# Reading a nanobody interface with a DUF6504 protein

The target is a DUF6504 domain-containing protein from Bacillota: MTKFVDKRVEVRCDGKNAPLAFRWNGRWAPVNRILEIWKDTGAWWDGEAEKTFYRLETSAGGLYELYLDNADQTWFLYRIYD

The starting binder is a 126-residue nanobody: EVQLVESGGGVVQPGGSLRLSCAASGFTDDDYFDYWYRQAAGIERELIASIGPEDVTYYVDSVKGRFTISRDNSENTMYLQMNSLRAEDTGLYYCAREVFTDDDDDPNYATSETYWGQGTLVTVSS

Backbone model:
């Protein structure tokens, strides 16, 4: 089962802007590995900026998708895999 | 009162090793990121290593394989082991700690405050 969330979250990154950990439910969730990275241009005609998506596994073994909104460099939790 | 105090800097020959320490006091949380930065003359302070919750670590390419960040939470101290030192490693080394305060309205969005040590000088010269 997957859940679409699309909520702003805090992320801490390495020097190449890849996520090392994200904030969820009041705690940091460390990233164990990044499984896939892709970009999506979205609704550019409506002013939506490019987003960089990361599918990742946390240290606790959970699967998540984050994205970085390139318009303002903010991070969002997009999807949780249950 | 929170405080970070670096020690262990000094003069060392190329190829040598140093271990820097950063003693932390006054902090009440355990869910934070710790960092080592360095600043060479004429250059902006740069991040070189970090250690976060569950000891997740990061190193910049220039120090990867030569430097090791670690911490001992029972002693409230973080360390930077520097091996195979080079002249370009010369600089003022700072430890830093980032602590977080959750947003009352959104527990997934936190504000942070970064505390800095005073710095310890590392000189690599023959």
């Amino acid at each position: 089962m997957t859940k679409f969330v699309d909520k702003r979250v805090e992320v801490r990154c390495d020097g190449k802007n890849a996520p090392l950990a994200f904030r969820w439910n009041g705690r940091w969730a460390p990233v164990n590995r990044i499984l896939e990275i892709w970009k999506d241009t979205g609704a550019w005609w409506d002013g939506e900026a490019e987003k960089t998506f990361y599918r990742l596994e946390t240290s606790a073994g959970g699967l998540y998708e984050l994205y970085l909104d390139n318009a303002d460099q903010t991070w969002f939790l997009y999807r949780i895999y249950d | 009162e929170v405080q970070l105090v670096e020690s262990g800097g000094g003069v060392v020959q190329p190829g040598g090793s140093l271990r820097l320490s950063c003693a932390a006091s006054g902090f009440t949380d355990d869910d934070y990121f710790d960092y080592w930065y360095r600043q060479a003359a004429g250059i902006e302070r740069e991040l070189i290593a970090s250690i976060g919750p569950e000891d997740v670590t990061y190193y910049v390419d220039s120090v990867k394989g030569r430097f090791t960040i670690s911490r001992d939470n029972s002693e409230n101290t973080m360390y930077l082991q520097m091996n195979s030192l080079r002249a370009e490693d010369t600089g003022l080394y700072y430890c830093a700690r980032e602590v977080f305060t959750d947003d009352d309205d959104d527990p997934n969005y936190a504000t942070s405050e970064t505390y800095w040590g005073q710095g310890t000088l590392v000189t690599v010269s023959s």

The site spans several target strands and loops. It offers positive side chains (R8, R12, R23), acidic ones (E10, D14) and nonpolar surfaces (L20, W28, P30). Of the nanobody's binding loops, CDR1 meets target R12, R23 and W28, CDR2 reaches from target W28 and P30 across to D14, and CDR3 touches target residues between R8 and R12 and between R23 and W28. Numbering is sequential along each chain, not by an antibody scheme.

All structures here are computed, and each effect comes from comparing predicted interfaces, with nothing measured. Every change is in the binder, and each mutant is built on and compared with the running best, initially the starting design.

## D31G and Y109F

Which way does predicted binding move with D31G and Y109F? It deteriorates. In the starting binder, D31 forms a salt bridge with target R23, and Y109 lies against target R8 and E10. Glycine gives up the charge and phenylalanine the hydroxyl, but the mutant has no reliable pose, and neither loss can be singled out.

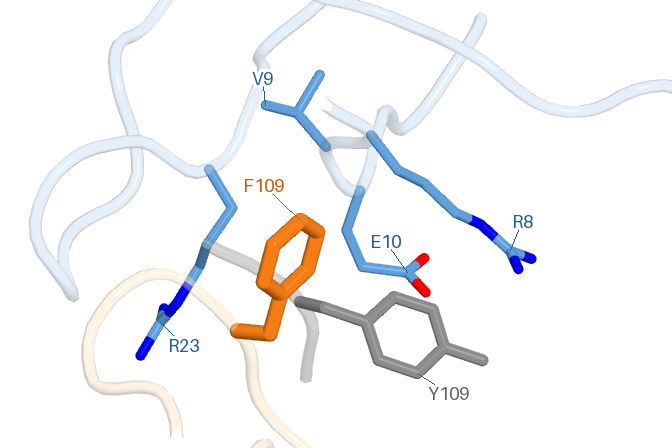
Y109F overlaid on the earlier pose, with the old side chain gray, the new one orange, and target R8, V9, E10 and R23 blue. Dashes in these pictures mark polar contacts in a single prediction; the text follows the consensus of the predictions, so the two can differ.

## E98Y

Is E98Y predicted to strengthen or weaken binding? It is predicted to weaken it. E98 in CDR3 rests against target R12 and pairs with its positive charge. Tyrosine is bulkier and neutral, so the loss of that salt bridge is a plausible cause, although the mutant cannot be placed with confidence.

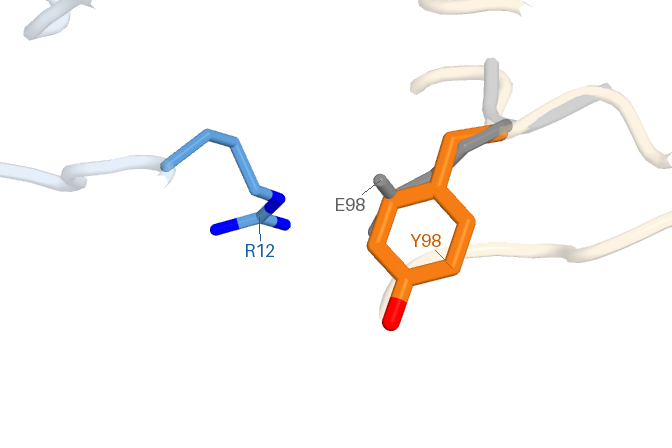
E98Y overlaid on the earlier pose, beside target R12.

## Y58R

How does Y58R affect the computed favorability of binding? It goes down. Y58 in CDR2 covers target D14, G15 and L20 and hydrogen-bonds to the G15 backbone. Arginine replaces a flat ring with a flexible, charged chain that may fit this patch less well here, but its placement is too uncertain to tell.

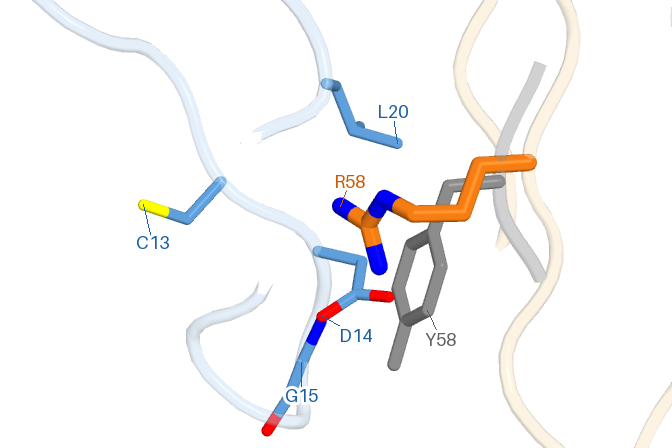
Y58R with target C13, D14, G15 and L20.

## D30E and S50Q

Do D30E and S50Q reduce predicted binding? Yes, greatly. Binder D30 has no steady contact with the target, and S50 only grazes target L20. These sparse contacts do not explain the drop, and the mutant yields no dependable pose to inspect.

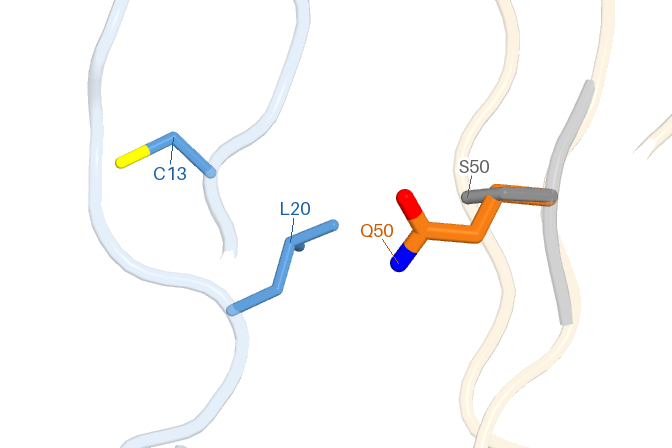
S50Q overlaid on the earlier pose, near target C13 and L20.

## E54V and S112E

Is predicted binding preserved with E54V and S112E? No, it is reduced. Binder E54 leans on target P30, while S112 hydrogen-bonds to target R12. Valine beside proline and glutamate beside arginine sound compatible, yet no convincing arrangement emerges, and either change could be responsible.

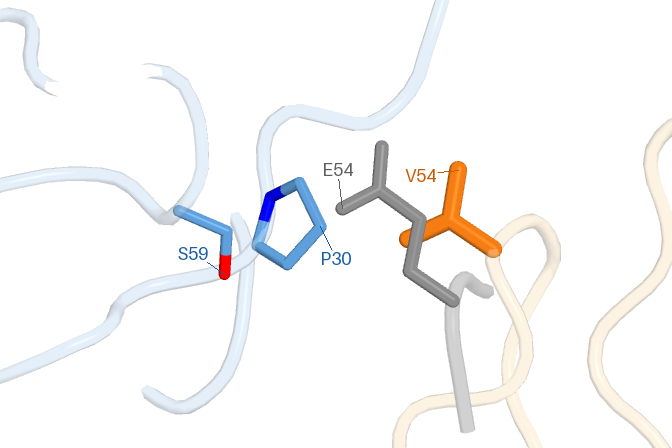
E54V with target P30 and S59.

## Y109L

What is the verdict on Y109L? It is favorable, with stronger predicted binding, and this mutant becomes the running best. Tyrosine at this CDR3 position lies against target R8 and E10, whereas leucine meets R8 and the nonpolar V9.

Nearby, binder P107 gains contact with target N25, and binder N108 with target V9. The smaller, branched side chain may let this stretch of the loop settle closer to the target.

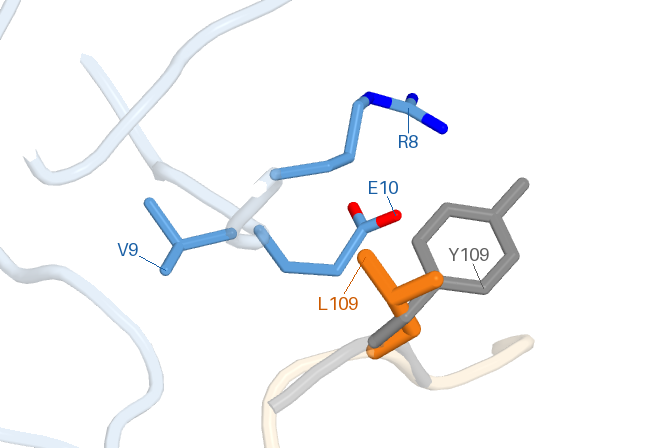
Y109L with target R8, V9 and E10.

## D102N

In which direction does D102N move predicted binding? Binding improves, and the change joins Y109L in the running best. The salt bridge from binder D102 to target R23 becomes a hydrogen bond from asparagine. Binder A110 also comes to rest on R23, and binder E54 gains a hydrogen bond to target S59.

A salt bridge is not automatically the better contact. Burying a charge costs interactions with water, and a neutral amide of similar size may hold the arginine more cheaply.

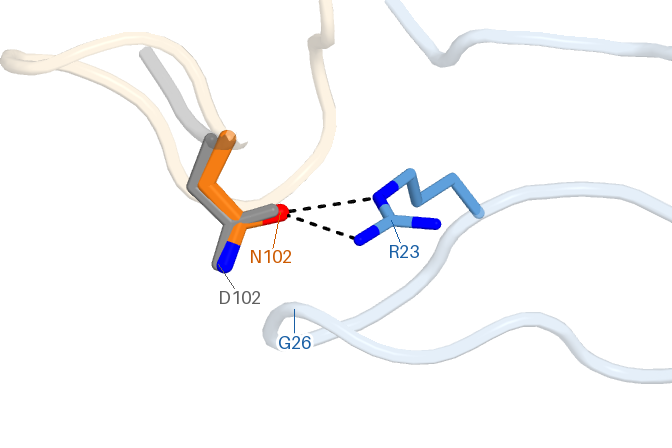
D102N with target R23 and G26.

## F100T

Should F100T strengthen or weaken binding? The prediction is weaker binding. F100 in CDR3 lays its ring against target R12 and W28. Threonine still touches W28, hydrogen-bonds to it and reaches target R23, but leaves R12.

CDR1 gains contacts with target R27, while binder Y58 loses its hold on target G15. The new contacts apparently do not make up for a broad aromatic face.

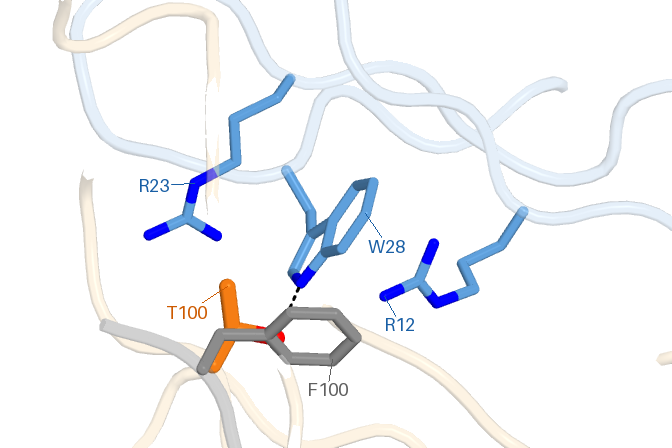
F100T with target R12, R23 and W28.

## Y58K and E98D

What happens to the computed favorability of binding with Y58K and E98D? It falls. The shorter binder D98 keeps the salt bridge to target R12. Binder K58 stays on target L20 and bonds to the backbone of target V31 and N32, but abandons D14 and G15. That lost coverage may matter, though the two changes are not tested separately.

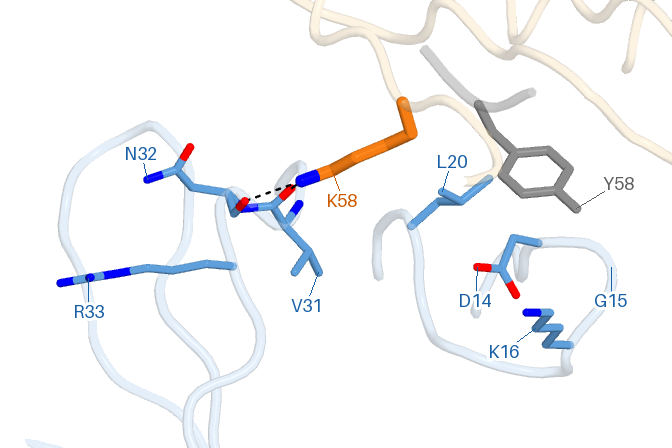
Y58K with target D14, G15, K16, L20, V31, N32 and R33.

## Y58F

Does Y58F reduce binding? No, predicted binding holds, and the running best keeps its tyrosine. Phenylalanine still covers target D14, G15 and L20 without the hydrogen bond to G15, and binder V56 gains contact with L20. This suggests that the ring contributes more than the hydroxyl.

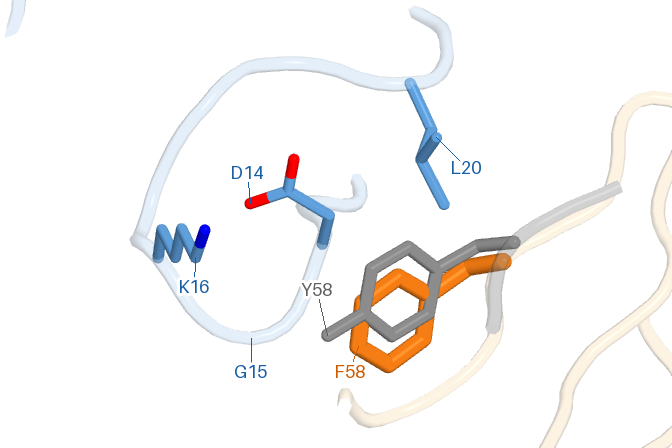
Y58F with target D14, G15, K16 and L20.

## D29S and P107G

Is binding preserved with D29S and P107G? It is predicted to improve, and both changes enter the running best. Binder position 29 has no steady target contact before or after. Glycine at 107 gives up proline's contact with target N25 but keeps the backbone hydrogen bond to target G26.

Next door, binder D106 gains a salt bridge to target K7, while binder E54 loses its bond to target S59. A more flexible CDR3 could allow the new pairing, but the gain belongs to the two changes together.

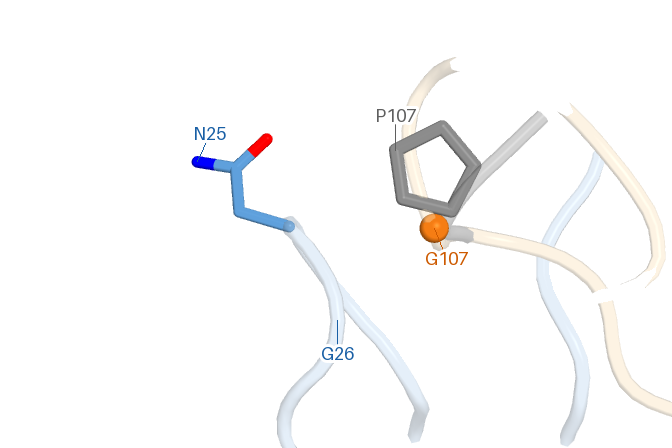
P107G with target N25 and G26.

## P53E

How does P53E fare? Badly, with much weaker predicted binding. P53 in CDR2 sits against the ring of target W28. Glutamate probably suits that spot poorly because it replaces a compact, rigid, nonpolar residue with a charged one, though there is no trustworthy pose to confirm this.

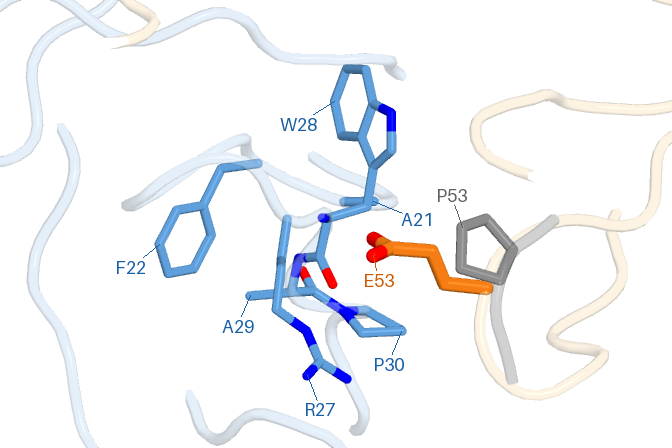
P53E overlaid on the earlier pose, with target A21, F22, R27, W28, A29 and P30.

## N102W

Which way does N102W take predicted binding? It deteriorates sharply. Tryptophan trades the hydrogen bond to target R23 for packing against target E10, R23 and W28. Despite some gains elsewhere, CDR3 loses the links from D106 to target K7, G107 to target G26 and N108 to target V9. The large ring seems to win its own contacts at the expense of the rest of the loop.

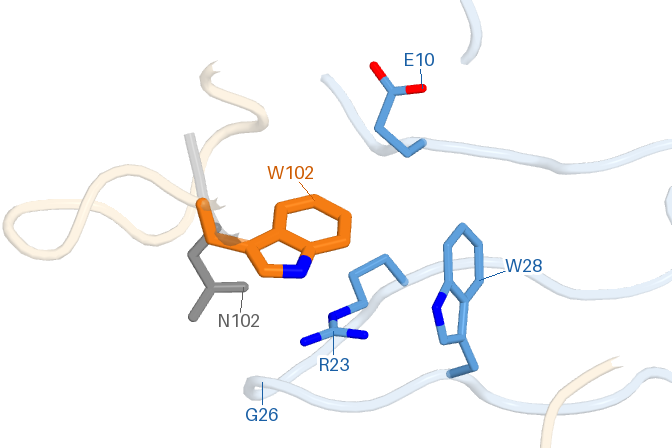
N102W with target E10, R23, G26 and W28.

## E54D

Is E54D predicted to strengthen or weaken binding? Neither, so the running best is unchanged. The shorter acid stays against target P30 and adds a hydrogen bond to target S59. Elsewhere a backbone bond to target N25 appears, while binder D31 loses its bond to target W28 and binder Y58 its packing against target G15. Gains and losses appear to cancel.

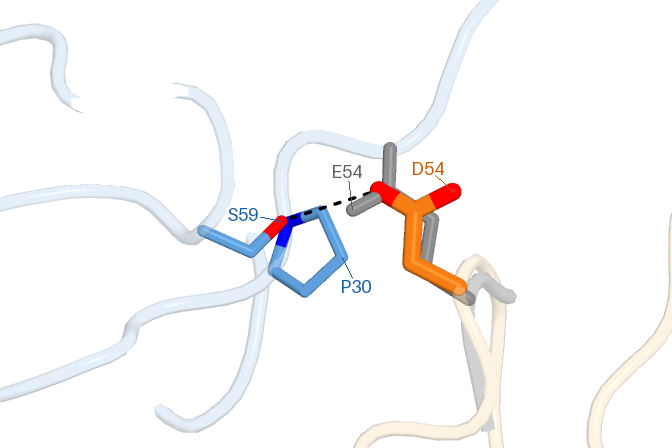
E54D with target P30 and S59.

## T57D and Y58R

How do T57D and Y58R affect the computed favorability of binding? It is essentially unaffected, and neither change is kept. Binder T57 only brushes target L20, and aspartate makes no steady contact. Binder R58 leaves target D14 and G15, but lies on L20 and bonds to the backbone of target L20 and V31.

Y58R alone lowers predicted binding in the starting design. Its tolerance here could reflect either T57D or the changes adopted since.

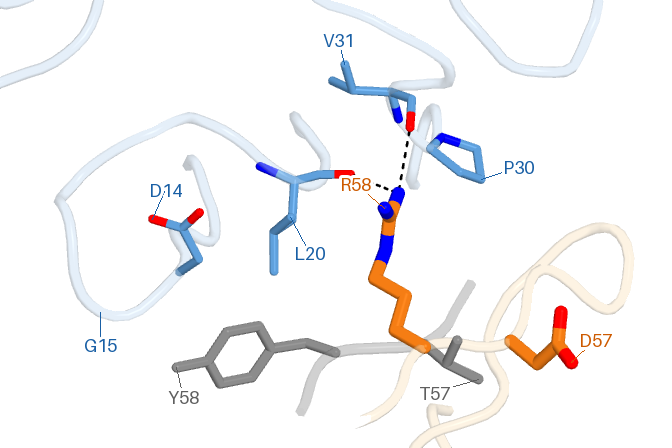
T57D and Y58R with target D14, G15, L20, P30 and V31.

## P53I and G107P

Do P53I and G107P reduce predicted binding? Yes, by a large margin. The binder shifts, and neither position keeps a steady contact, so both the packing against target W28 at 53 and the backbone bond to target G26 at 107 disappear. Binder E54 also leaves target P30. Earlier designs accommodate proline at 107, which casts suspicion on P53I without isolating it.

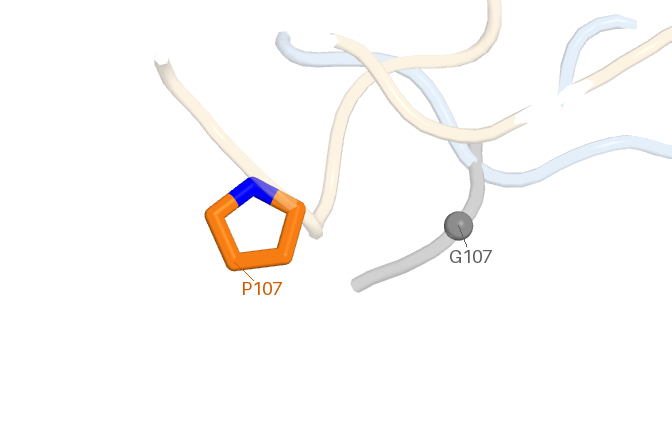
G107P with the old binder overlaid on the new pose and no target residue close enough to draw.

## G107L

Does predicted binding survive G107L? Yes, it is essentially preserved, and the running best retains glycine. Leucine keeps the backbone bond to target G26 and adds packing against target N25 and G26, while binder D106 loses its salt bridge to target K7. The position therefore does not seem to require glycine.

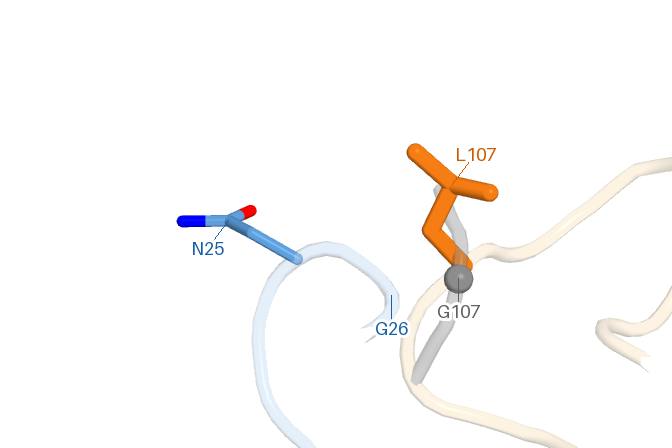
G107L with target N25 and G26.

## F100E

What is the verdict on F100E? It is unfavorable, with far weaker predicted binding. In place of the ring lying against target R12 and W28, glutamate forms a salt bridge with R12 and still touches W28. However, binder D31 loses its bond to W28, and binder A110 leaves target R23. As with threonine, a polar contact appears to be a poor substitute for aromatic packing.

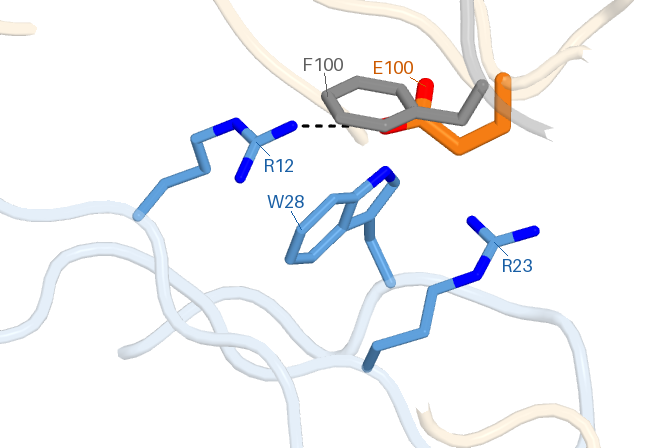
F100E with target R12, R23 and W28.

## F33I and F100I

Where does predicted binding go with F33I and F100I? It deteriorates severely. Binder F33 and F100 both press against target R12 and W28, and the double mutant has no credible pose. Isoleucine is hydrophobic too, so flat shape probably matters at one or both positions, since aromatic rings can lie against arginine and tryptophan in a way that branched chains cannot.

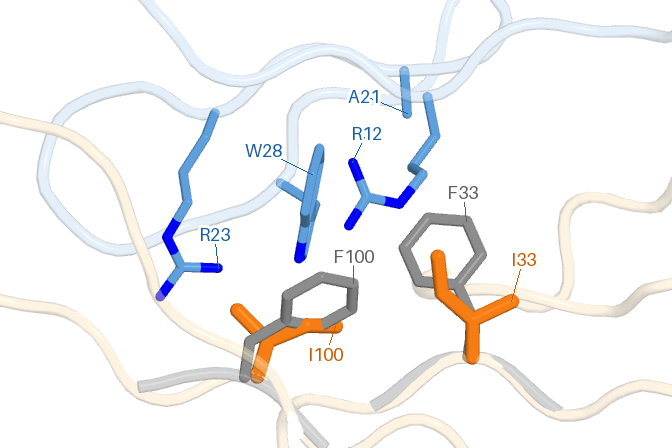
F33I and F100I overlaid on the earlier pose, with target R12, A21, R23 and W28.

## What this target wants from a binder

The best design overall carries D29S, D102N, P107G and Y109L. Its interface is modelled with confidence, and its predicted binding is far better than that of the start.

Its sequence is: EVQLVESGGGVVQPGGSLRLSCAASGFTSDDYFDYWYRQAAGIERELIASIGPEDVTYYVDSVKGRFTISRDNSENTMYLQMNSLRAEDTGLYYCAREVFTNDDDDGNLATSETYWGQGTLVTVSS

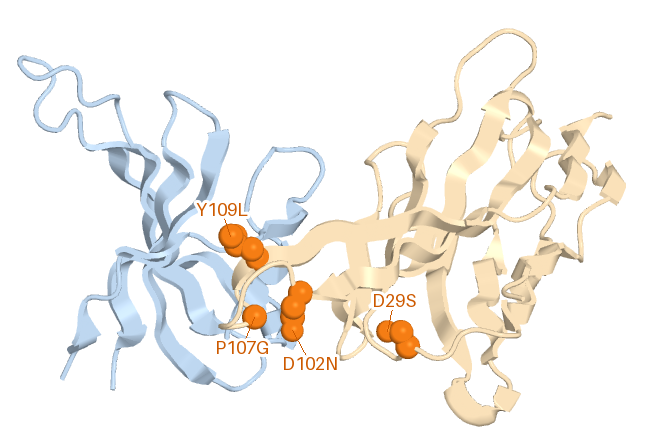
The final complex, with the target pale blue, the binder pale orange and the side chains that differ from the start as orange spheres.

The predictions favor an interface centered on target R12 and W28. The binder supplies aromatic rings at 33 and 100, a compact proline at 53 against W28, and an acid at 98 paired with R12. At binder position 58, either tyrosine or phenylalanine covers target D14, G15 and L20, while 54 accepts either acid.

In CDR3, the predictions prefer a small neutral amide at 102 beside target R23 and leucine at 109 against target R8 and V9. Binder position 107 holds target G26 through its backbone, with glycine and leucine serving about equally.

They disfavor polar replacements at binder 100, glutamate at 53, tyrosine at 98 and a bulky ring at 102, and positive residues at 58 bring no predicted gain. An added salt bridge or a larger side chain is best judged by what happens to the surrounding contacts.